# Designing a minibinder for a Streptomyces ricin B lectin domain

The target is a ricin B lectin domain-containing protein from Streptomyces.

Target sequence: MATTGLLVLAMGNPASAATMEYNTASSDNSSVNSYYCAYAKNGAGWTLARGCFQPSGDIVFAKDNSADGWPVYTLWQNELKDSNGNWGLYRNGKCSWSGNAPSQGSCNKDMYEYSSKNAHGGVGSRVRVKSCVADLGDDTCSSWSTWILNA

Starting binder sequence: QRLLRERAFREFVRRLREAGFEVDEAVIREANEEYRDSPAKFWRAVVQKVNGGEAVSQEEKFEIFALVKEAYKSN

A model of the two together, with the target as the first chain:
């Protein structure tokens, strides 16, 4: 008997994790509105790194503020709203930057606009970011930012 | 942190060369001694000194970073 039912199940919703998109950033010292950013800080409250998503141009930024020689990266997640109004993960990635502090890099992406019909069947696109410092041990990361509407 | 011991150091140099970097071992050994208390500075020194000091790409910097992590992990 054919496995038609298994084929239908295989075409169901994607698994919980999208394949991670890895990018190394290019130098980009453009200003970014702090509203769109997350900050990785040390125990004394000093900013080590900043990660941002700029809706205009779909740009992920990774800034080394004072990561003490360690490289930095920005994790990002993109969710799309389906036809029932539910948000679901569509893409995620890591934008990595190494330069002399202070310095910033960016990774250009191409993501659904908030107002456009999208691959999940609805209208709505949002991104959140997390800023991290890589080292030999556990990485130092921010919390996730608030969700940023890709408008 | 700590000095890369001879076994880990030799393997690190070997893996750098395998990855296609030109390595002056004496220069890298000096960096290992100088930055024995700062793996971040050691990593940055290696980046500056491979390929006769010619600039490396961001991708190459992260390749070197991964090799440095493995060297200290196996140290």
């Amino acid at each position: 008997m054919a496995t038609t039912g298994l084929l239908v199940l295989a075409m169901g919703n994607p698994a919980s994790a999208a394949t991670m998109e890895y990018n190394t950033a290019s130098s980009d010292n453009s200003s970014v509105n702090s509203y769109y950013c997350a900050y990785a800080k040390n125990g004394a409250g000093w900013t080590l790194a900043r990660g941002c998503f700029q809706p205009s141009g779909d740009i992920v930024f990774a800034k080394d503020n004072s990561a003490d020689g360690w490289p930095v990266y920005t994790l990002w997640q993109n969710e799309l709203k389906d036809s029932n109004g539910n948000w679901g993960l569509y893409r995620n990635g890591k934008c990595s930057w190494s330069g002399n502090a202070p310095s910033q890099g960016s990774c250009n992406k191409d993501m659904y606009e908030y107002s456009s019909k999208n691959a999940h069947g609805g209208v709505g696109s949002r991104v959140r970011v997390k800023s991290c410092v890589a080292d030999l041990g556990d990485d130092t990361c921010s919390s996730w930012s608030t969700w940023i509407l890709n408008a | 942190q700590r000095l890369l011991r001879e076994r880990a150091f030799r393997e690190f140099v070997r893996r750098l060369r395998e990855a296609g970097f030109e390595v002056d071992e004496a220069v890298i050994r000096e960096a290992n001694e100088e930055y024995r208390d700062s793996p971040a500075k050691f990593w940055r020194a290696v980046v500056q000194k491979v390929n006769g000091g010619e600039a490396v790409s961001q991708e190459e910097k992260f390749e070197i970073f991964a090799l440095v992590k493995e060297a200290y992990k196996s140290n």

All structures and binding effects described here are computed predictions, and none has been measured.

## Design 1

Is the binder with R44->T, K61->M and K69->L weaker or stronger than the reference, the best design so far? Much weaker, by prediction, so the starting design stays the reference. There, R44 on binder helix 3 hydrogen-bonds to the backbone of target G69 and G99. On helix 4, K61 bonds to the backbone of target S98, and K69 rests against target L136. The variant cannot be placed reliably, perhaps because threonine lacks arginine's reach and methionine cannot donate lysine's bond.

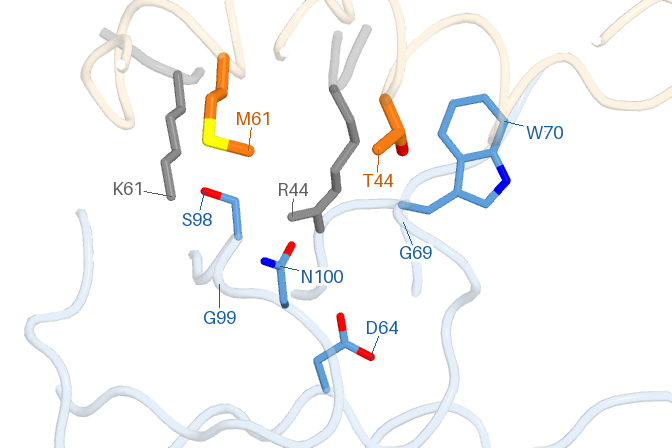
R44->T and K61->M near target G69, S98 and G99, with old side chains gray, new ones orange and target residues blue. Here and below, any dashes link polar atoms that lie close in one sampled model; the text counts only contacts that most of the models share.

## Design 2

Would we regret ordering E59->P with Y72->P? Probably, since predicted binding gets far worse. In the reference, E59 hydrogen-bonds to target T24 and Y72 leans on target L136. The new binding position is uncertain. Both prolines fall in helix 4, which they may distort because they lack a backbone NH.

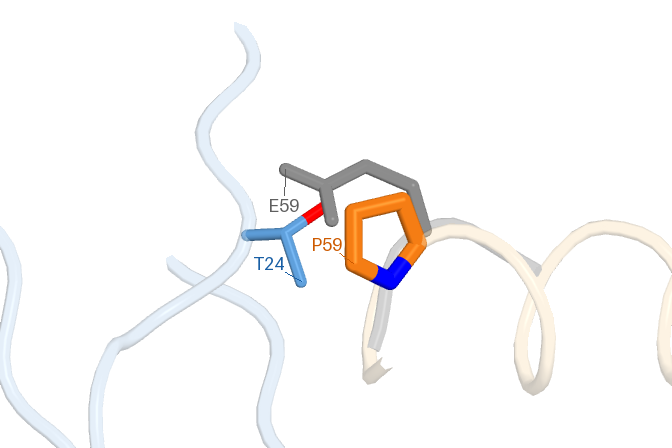
E59->P beside target T24.

## Design 3

Do Q58->L, E59->H and F65->V bring a gain in affinity? No, predicted affinity falls sharply. On helix 4, Q58 lies against target W97 and S98 and bonds to the latter's backbone, while F65 covers target W70, P71, A134 and D135. No dependable complex emerges. Leucine cannot make glutamine's bond, histidine may miss target T24, and valine offers less surface than phenylalanine.

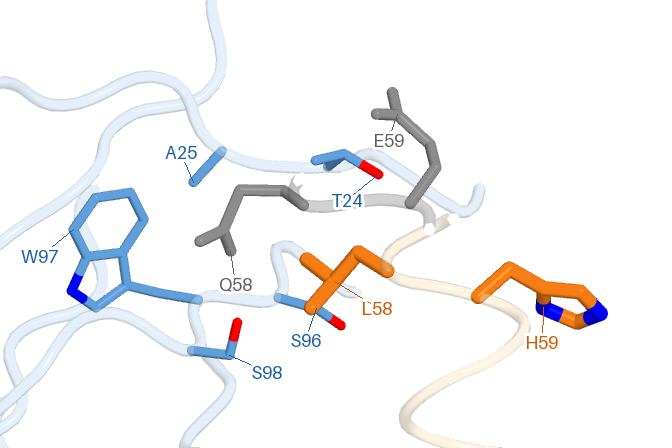
Q58->L and E59->H near target T24, W97 and S98.

## Design 4

What do P39->R, Q58->N and Y72->W do to the strength of the complex? They are predicted to weaken it greatly. P39, on helix 3, nestles against target W70 and L136, a nonpolar surface that may suit arginine poorly. Asparagine shortens the reach of Q58, and tryptophan adds bulk beside target L136. With the new arrangement unresolved, these explanations are tentative.

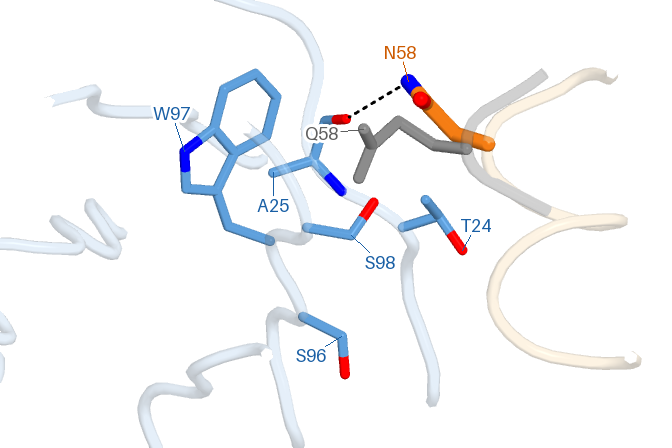
Q58->N near target W97 and S98.

## Design 5

Is this a worse binder than the reference after R44->Q, Q58->E and F65->L? Yes, it is predicted to bind worse, and its placement is doubtful. Charged glutamate lacks the amide NH2 with which Q58 can donate a bond to the target backbone. Position 44 also loses length and charge, and position 65 its aromatic ring, so the blame could be shared.

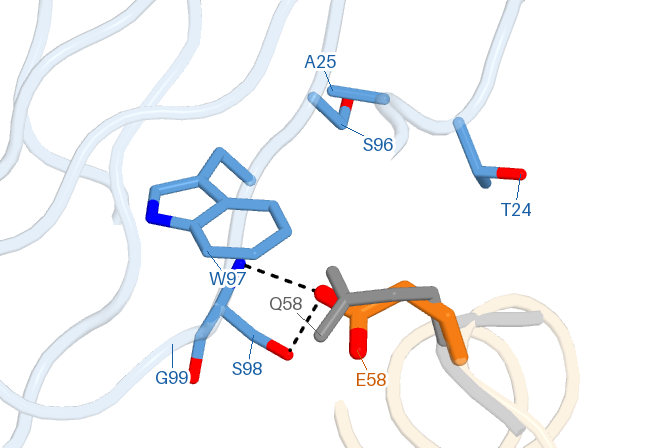
Q58->E near target W97, S98 and G99.

## Design 6

If we introduce R44->K, F65->Y and Y72->L, should the binder improve? No, expect a steep decline, with no trustworthy model of the complex. Lysine keeps the charge but may not bridge target G69 and G99 as arginine does. Tyrosine adds a hydroxyl near target W70 and P71, and leucine removes the ring beside target L136.

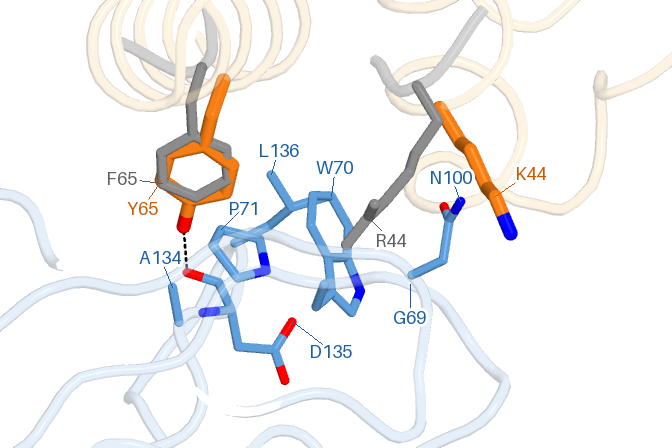
F65->Y and R44->K near target G69, W70, P71 and A134.

## Design 7

Is the binder weaker or stronger with S38->D, A40->G and W43->Y? Stronger, by prediction, and this becomes the reference. On helix 3, W43 contacts target P71, whereas Y43 also meets target W70 and hydrogen-bonds to target S98. The binder's R44 gains a bond to that serine too, and K61 settles against it, although F65 loses target D135.

A40 sits against target G69 and W70, which G40 only grazes, and the binder's loop residue 38 goes from no steady contact to brushing target D68. Tyrosine's pairing of ring and hydroxyl plausibly helps, but its effect is not isolated.

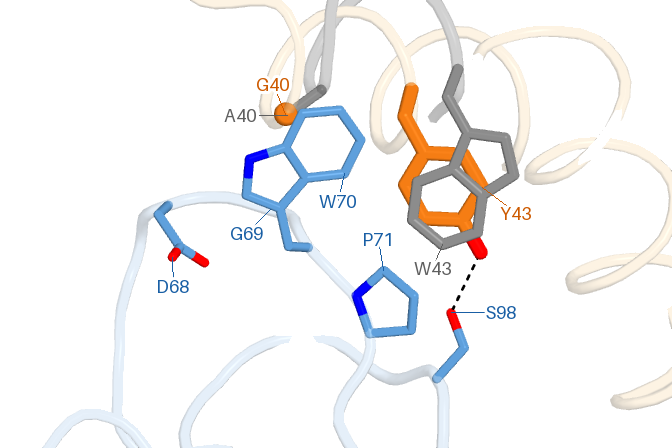
W43->Y and A40->G near target G69, W70, P71 and S98.

## Design 8

Would we regret ordering R15->K with Q48->E? No, predicted binding improves, and both carry into the new reference. Position 15, on helix 1, has no lasting target contact before or after. On helix 3, Q48 hydrogen-bonds to target N100, which E48 merely skims, while the binder's E59 gains close contact with target T24. These contacts do not readily explain the gain.

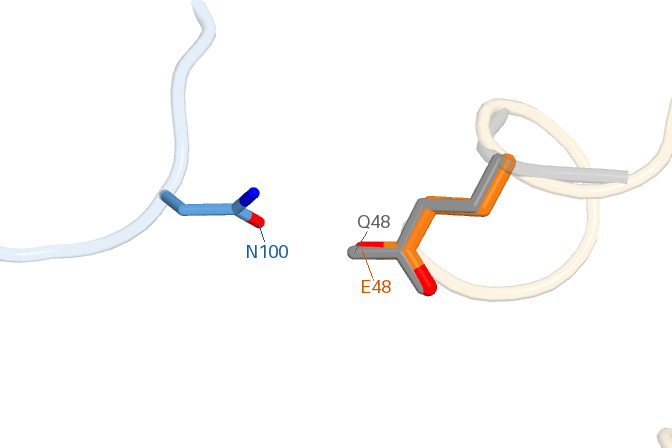
Q48->E beside target N100.

## Design 9

Do Y43->E and F65->A bring a gain in affinity? No, predicted affinity drops heavily, and the binder finds no clear position. In the reference, both rings lie against target W70 and P71. A carboxylate and a methyl group probably leave that nonpolar patch poorly covered.

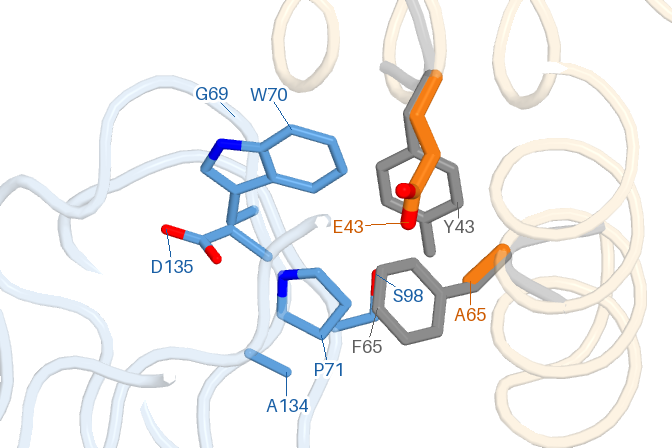
Y43->E and F65->A near target W70 and P71, with the variant laid onto the earlier design's pose.

## Design 10

What do P39->R, R44->N and Q58->E do to the strength of the complex? The prediction is a much weaker complex of uncertain geometry. R44 in the reference bonds to target G69, S98 and G99, a span that asparagine probably cannot cover. Proline's nonpolar ring and glutamine's donor group disappear as well.

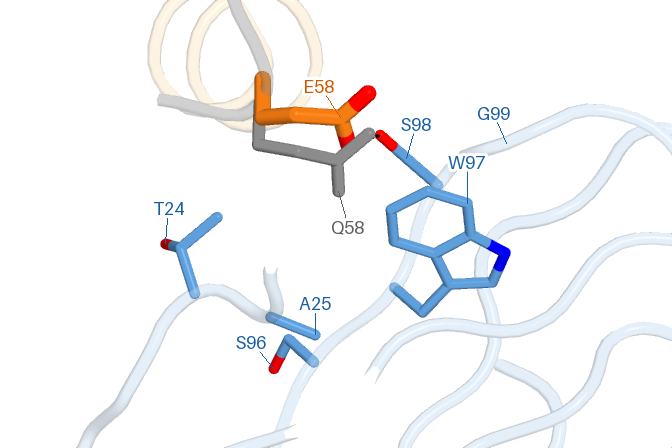
Q58->E near target W97 and S98.

## Design 11

Is this a worse binder than the reference after E48->K and K61->R? Yes, it is predicted to bind worse. R61 keeps lysine's contact and backbone bond with target S98, and K48 skims target N100 just as E48 does. The charge reversal at 48 or the larger group at 61 may matter, but the contacts leave the decline unexplained.

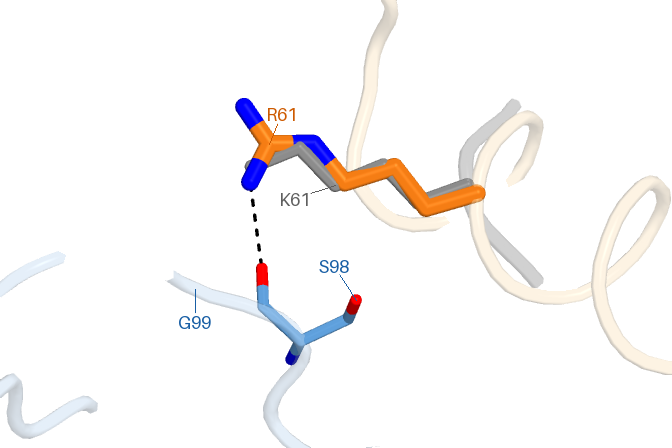
K61->R beside target S98 and G99.

## Design 12

If we introduce P39->M and E48->T, should the binder improve? No, expect a large decline. M39 keeps proline's contacts with target W70 and L136, while T48 loses the faint touch on target N100. The binder's R44 gains contact with target G69, but Y43 loses target W70 and F62 loses target T24. Flexible methionine may seat the binder differently from rigid proline, though neither substitution is tested alone.

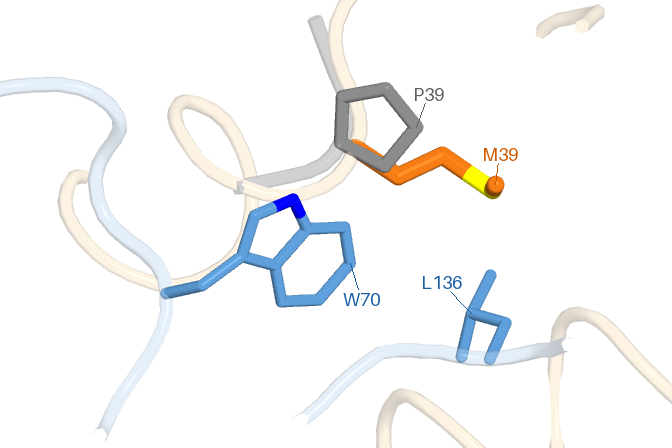
P39->M beside target W70 and L136.

## Design 13

Is the binder weaker or stronger with Q58->E, F62->L and Y72->R? Far weaker, by prediction, with no settled binding position. F62, on helix 4, spans target T24, P71, S96, W97 and S98, a surface that leucine may underfill. Position 58 again loses its donor, and arginine puts a charge beside nonpolar target L136.

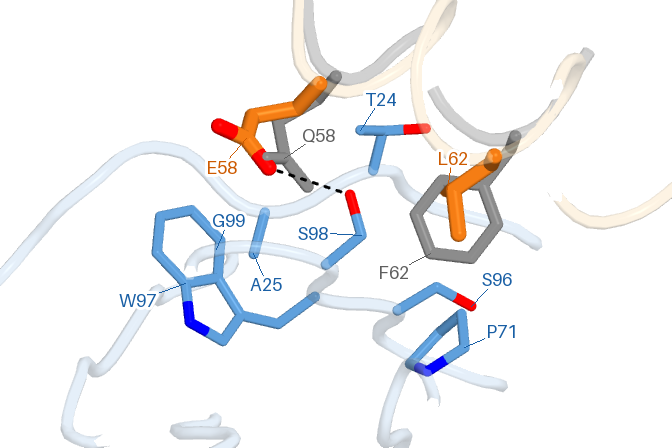
F62->L and Q58->E near target T24, P71, W97 and S98.

## Design 14

Would we regret ordering R44->D, Q58->F and K61->E? Probably, as predicted binding is far worse and the fit cannot be modelled reliably. All three original side chains bond to the backbone of the target's loops, at G69, S98 or G99. No replacement can donate such a bond, and the acids may repel backbone oxygens.

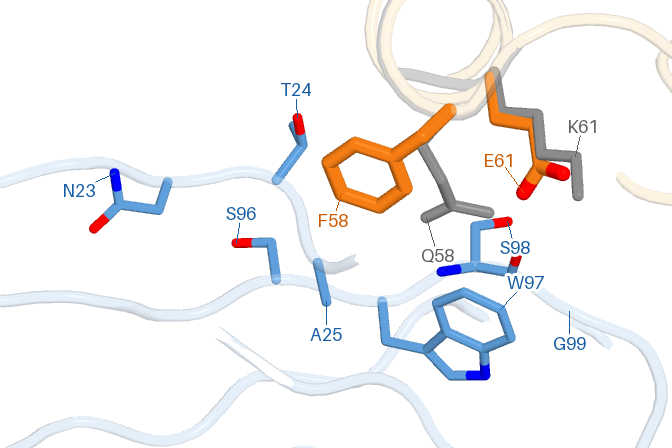
Q58->F and K61->E near target W97 and S98, with the variant laid onto the earlier design's pose.

## Design 15

Do G40->N, Q58->E and E59->L bring a gain in affinity? No, predicted affinity is much lower, and the placement is unreliable. Asparagine may crowd target D68, G69 and W70, which G40 only grazes. Glutamate cannot donate to the backbone of target S98, and leucine cannot hydrogen-bond to target T24.

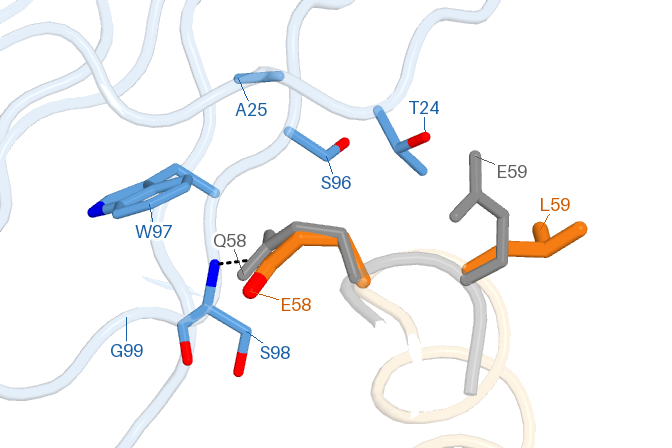
Q58->E and E59->L near target T24, W97 and S98.

## Design 16

What do G40->Y, F62->N and F65->I do to the strength of the complex? They weaken it severely in the prediction, leaving its structure in doubt. Helix 4 loses both rings that meet target P71, and tyrosine may be too bulky for the space beside target G69 and W70.

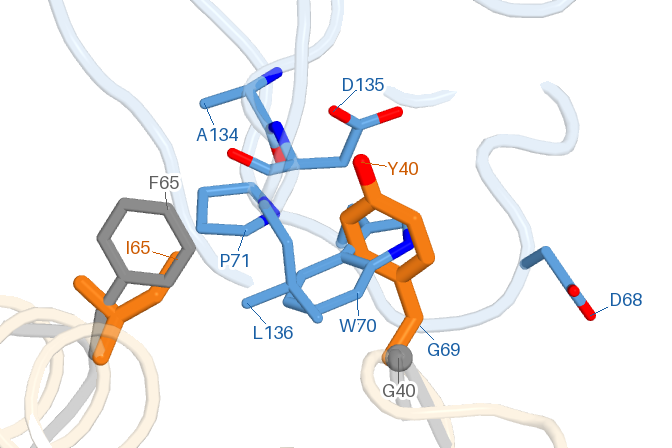
G40->Y and F65->I near target G69, W70 and P71, with the variant laid onto the earlier design's pose.

## Design 17

Is this a worse binder than the reference after R2->F, R5->S and V47->I? No, it is predicted to bind better, and it becomes the reference. None of the original residues contacts the target steadily. F2, in the binder's opening loop, now rests on target L136, while S5 stays clear and I47 on helix 3 brushes target S98.

The binder's V68 gains target W70, and R44 gains close contact with target G69 but loses its backbone bond to target G99. Wider nonpolar coverage may explain the gain, though no single substitution can be credited.

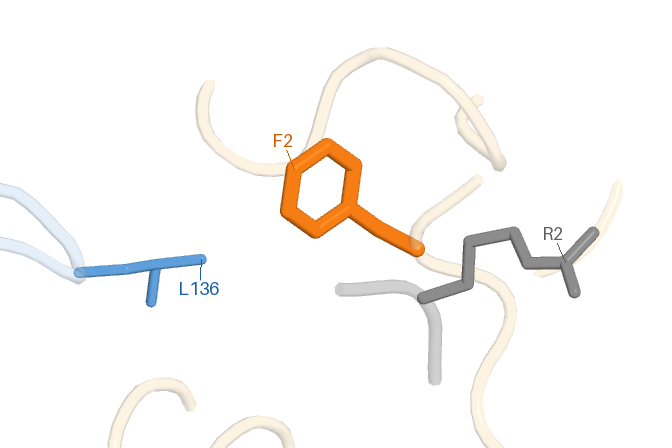
R2->F beside target L136.

## The final design

Design 17 is the best overall, with a confidently modelled interface and far stronger predicted binding than the start. It carries R2->F, R5->S, R15->K, S38->D, A40->G, W43->Y, V47->I and Q48->E.

Final binder sequence: QFLLSERAFREFVRKLREAGFEVDEAVIREANEEYRDDPGKFYRAVIEKVNGGEAVSQEEKFEIFALVKEAYKSN

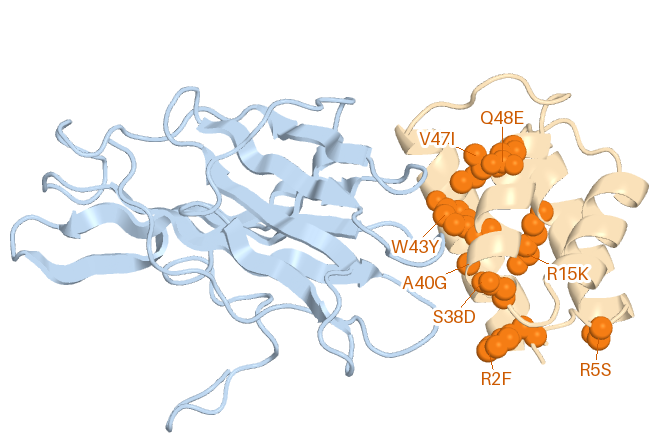
The whole final complex, with the target pale blue, the binder pale orange and side chains that differ from the start as orange spheres.

## What this target wants from a binder

The predictions favor nonpolar cover for target W70, P71 and L136. Binder rings at Y43, F62 and F65 surround target P71, with F62 extending to the strand residues S96 and W97 of the target. Compact P39 meets both target W70 and L136, with V68 helping on the former and F2 and Y72 on the latter.

They also favor hydrogen bonds to the target's loops. Binder Y43, R44, Q58 and K61 converge on target S98, and long R44 also reaches the backbone of target G69. Binder E59 supplies an acceptor for target T24. Position 40 fares best when small, and glutamate is the preferred choice tried at 48, for unclear reasons.

The predictions argue against removing the central rings, replacing the donors at 44, 58 and 61 with acidic or nonpolar groups, and putting proline in helix 4. Binder D38 sits near the like-charged target D68, so it may be tolerated rather than helpful. Because every design combines substitutions, each single-position preference remains an inference.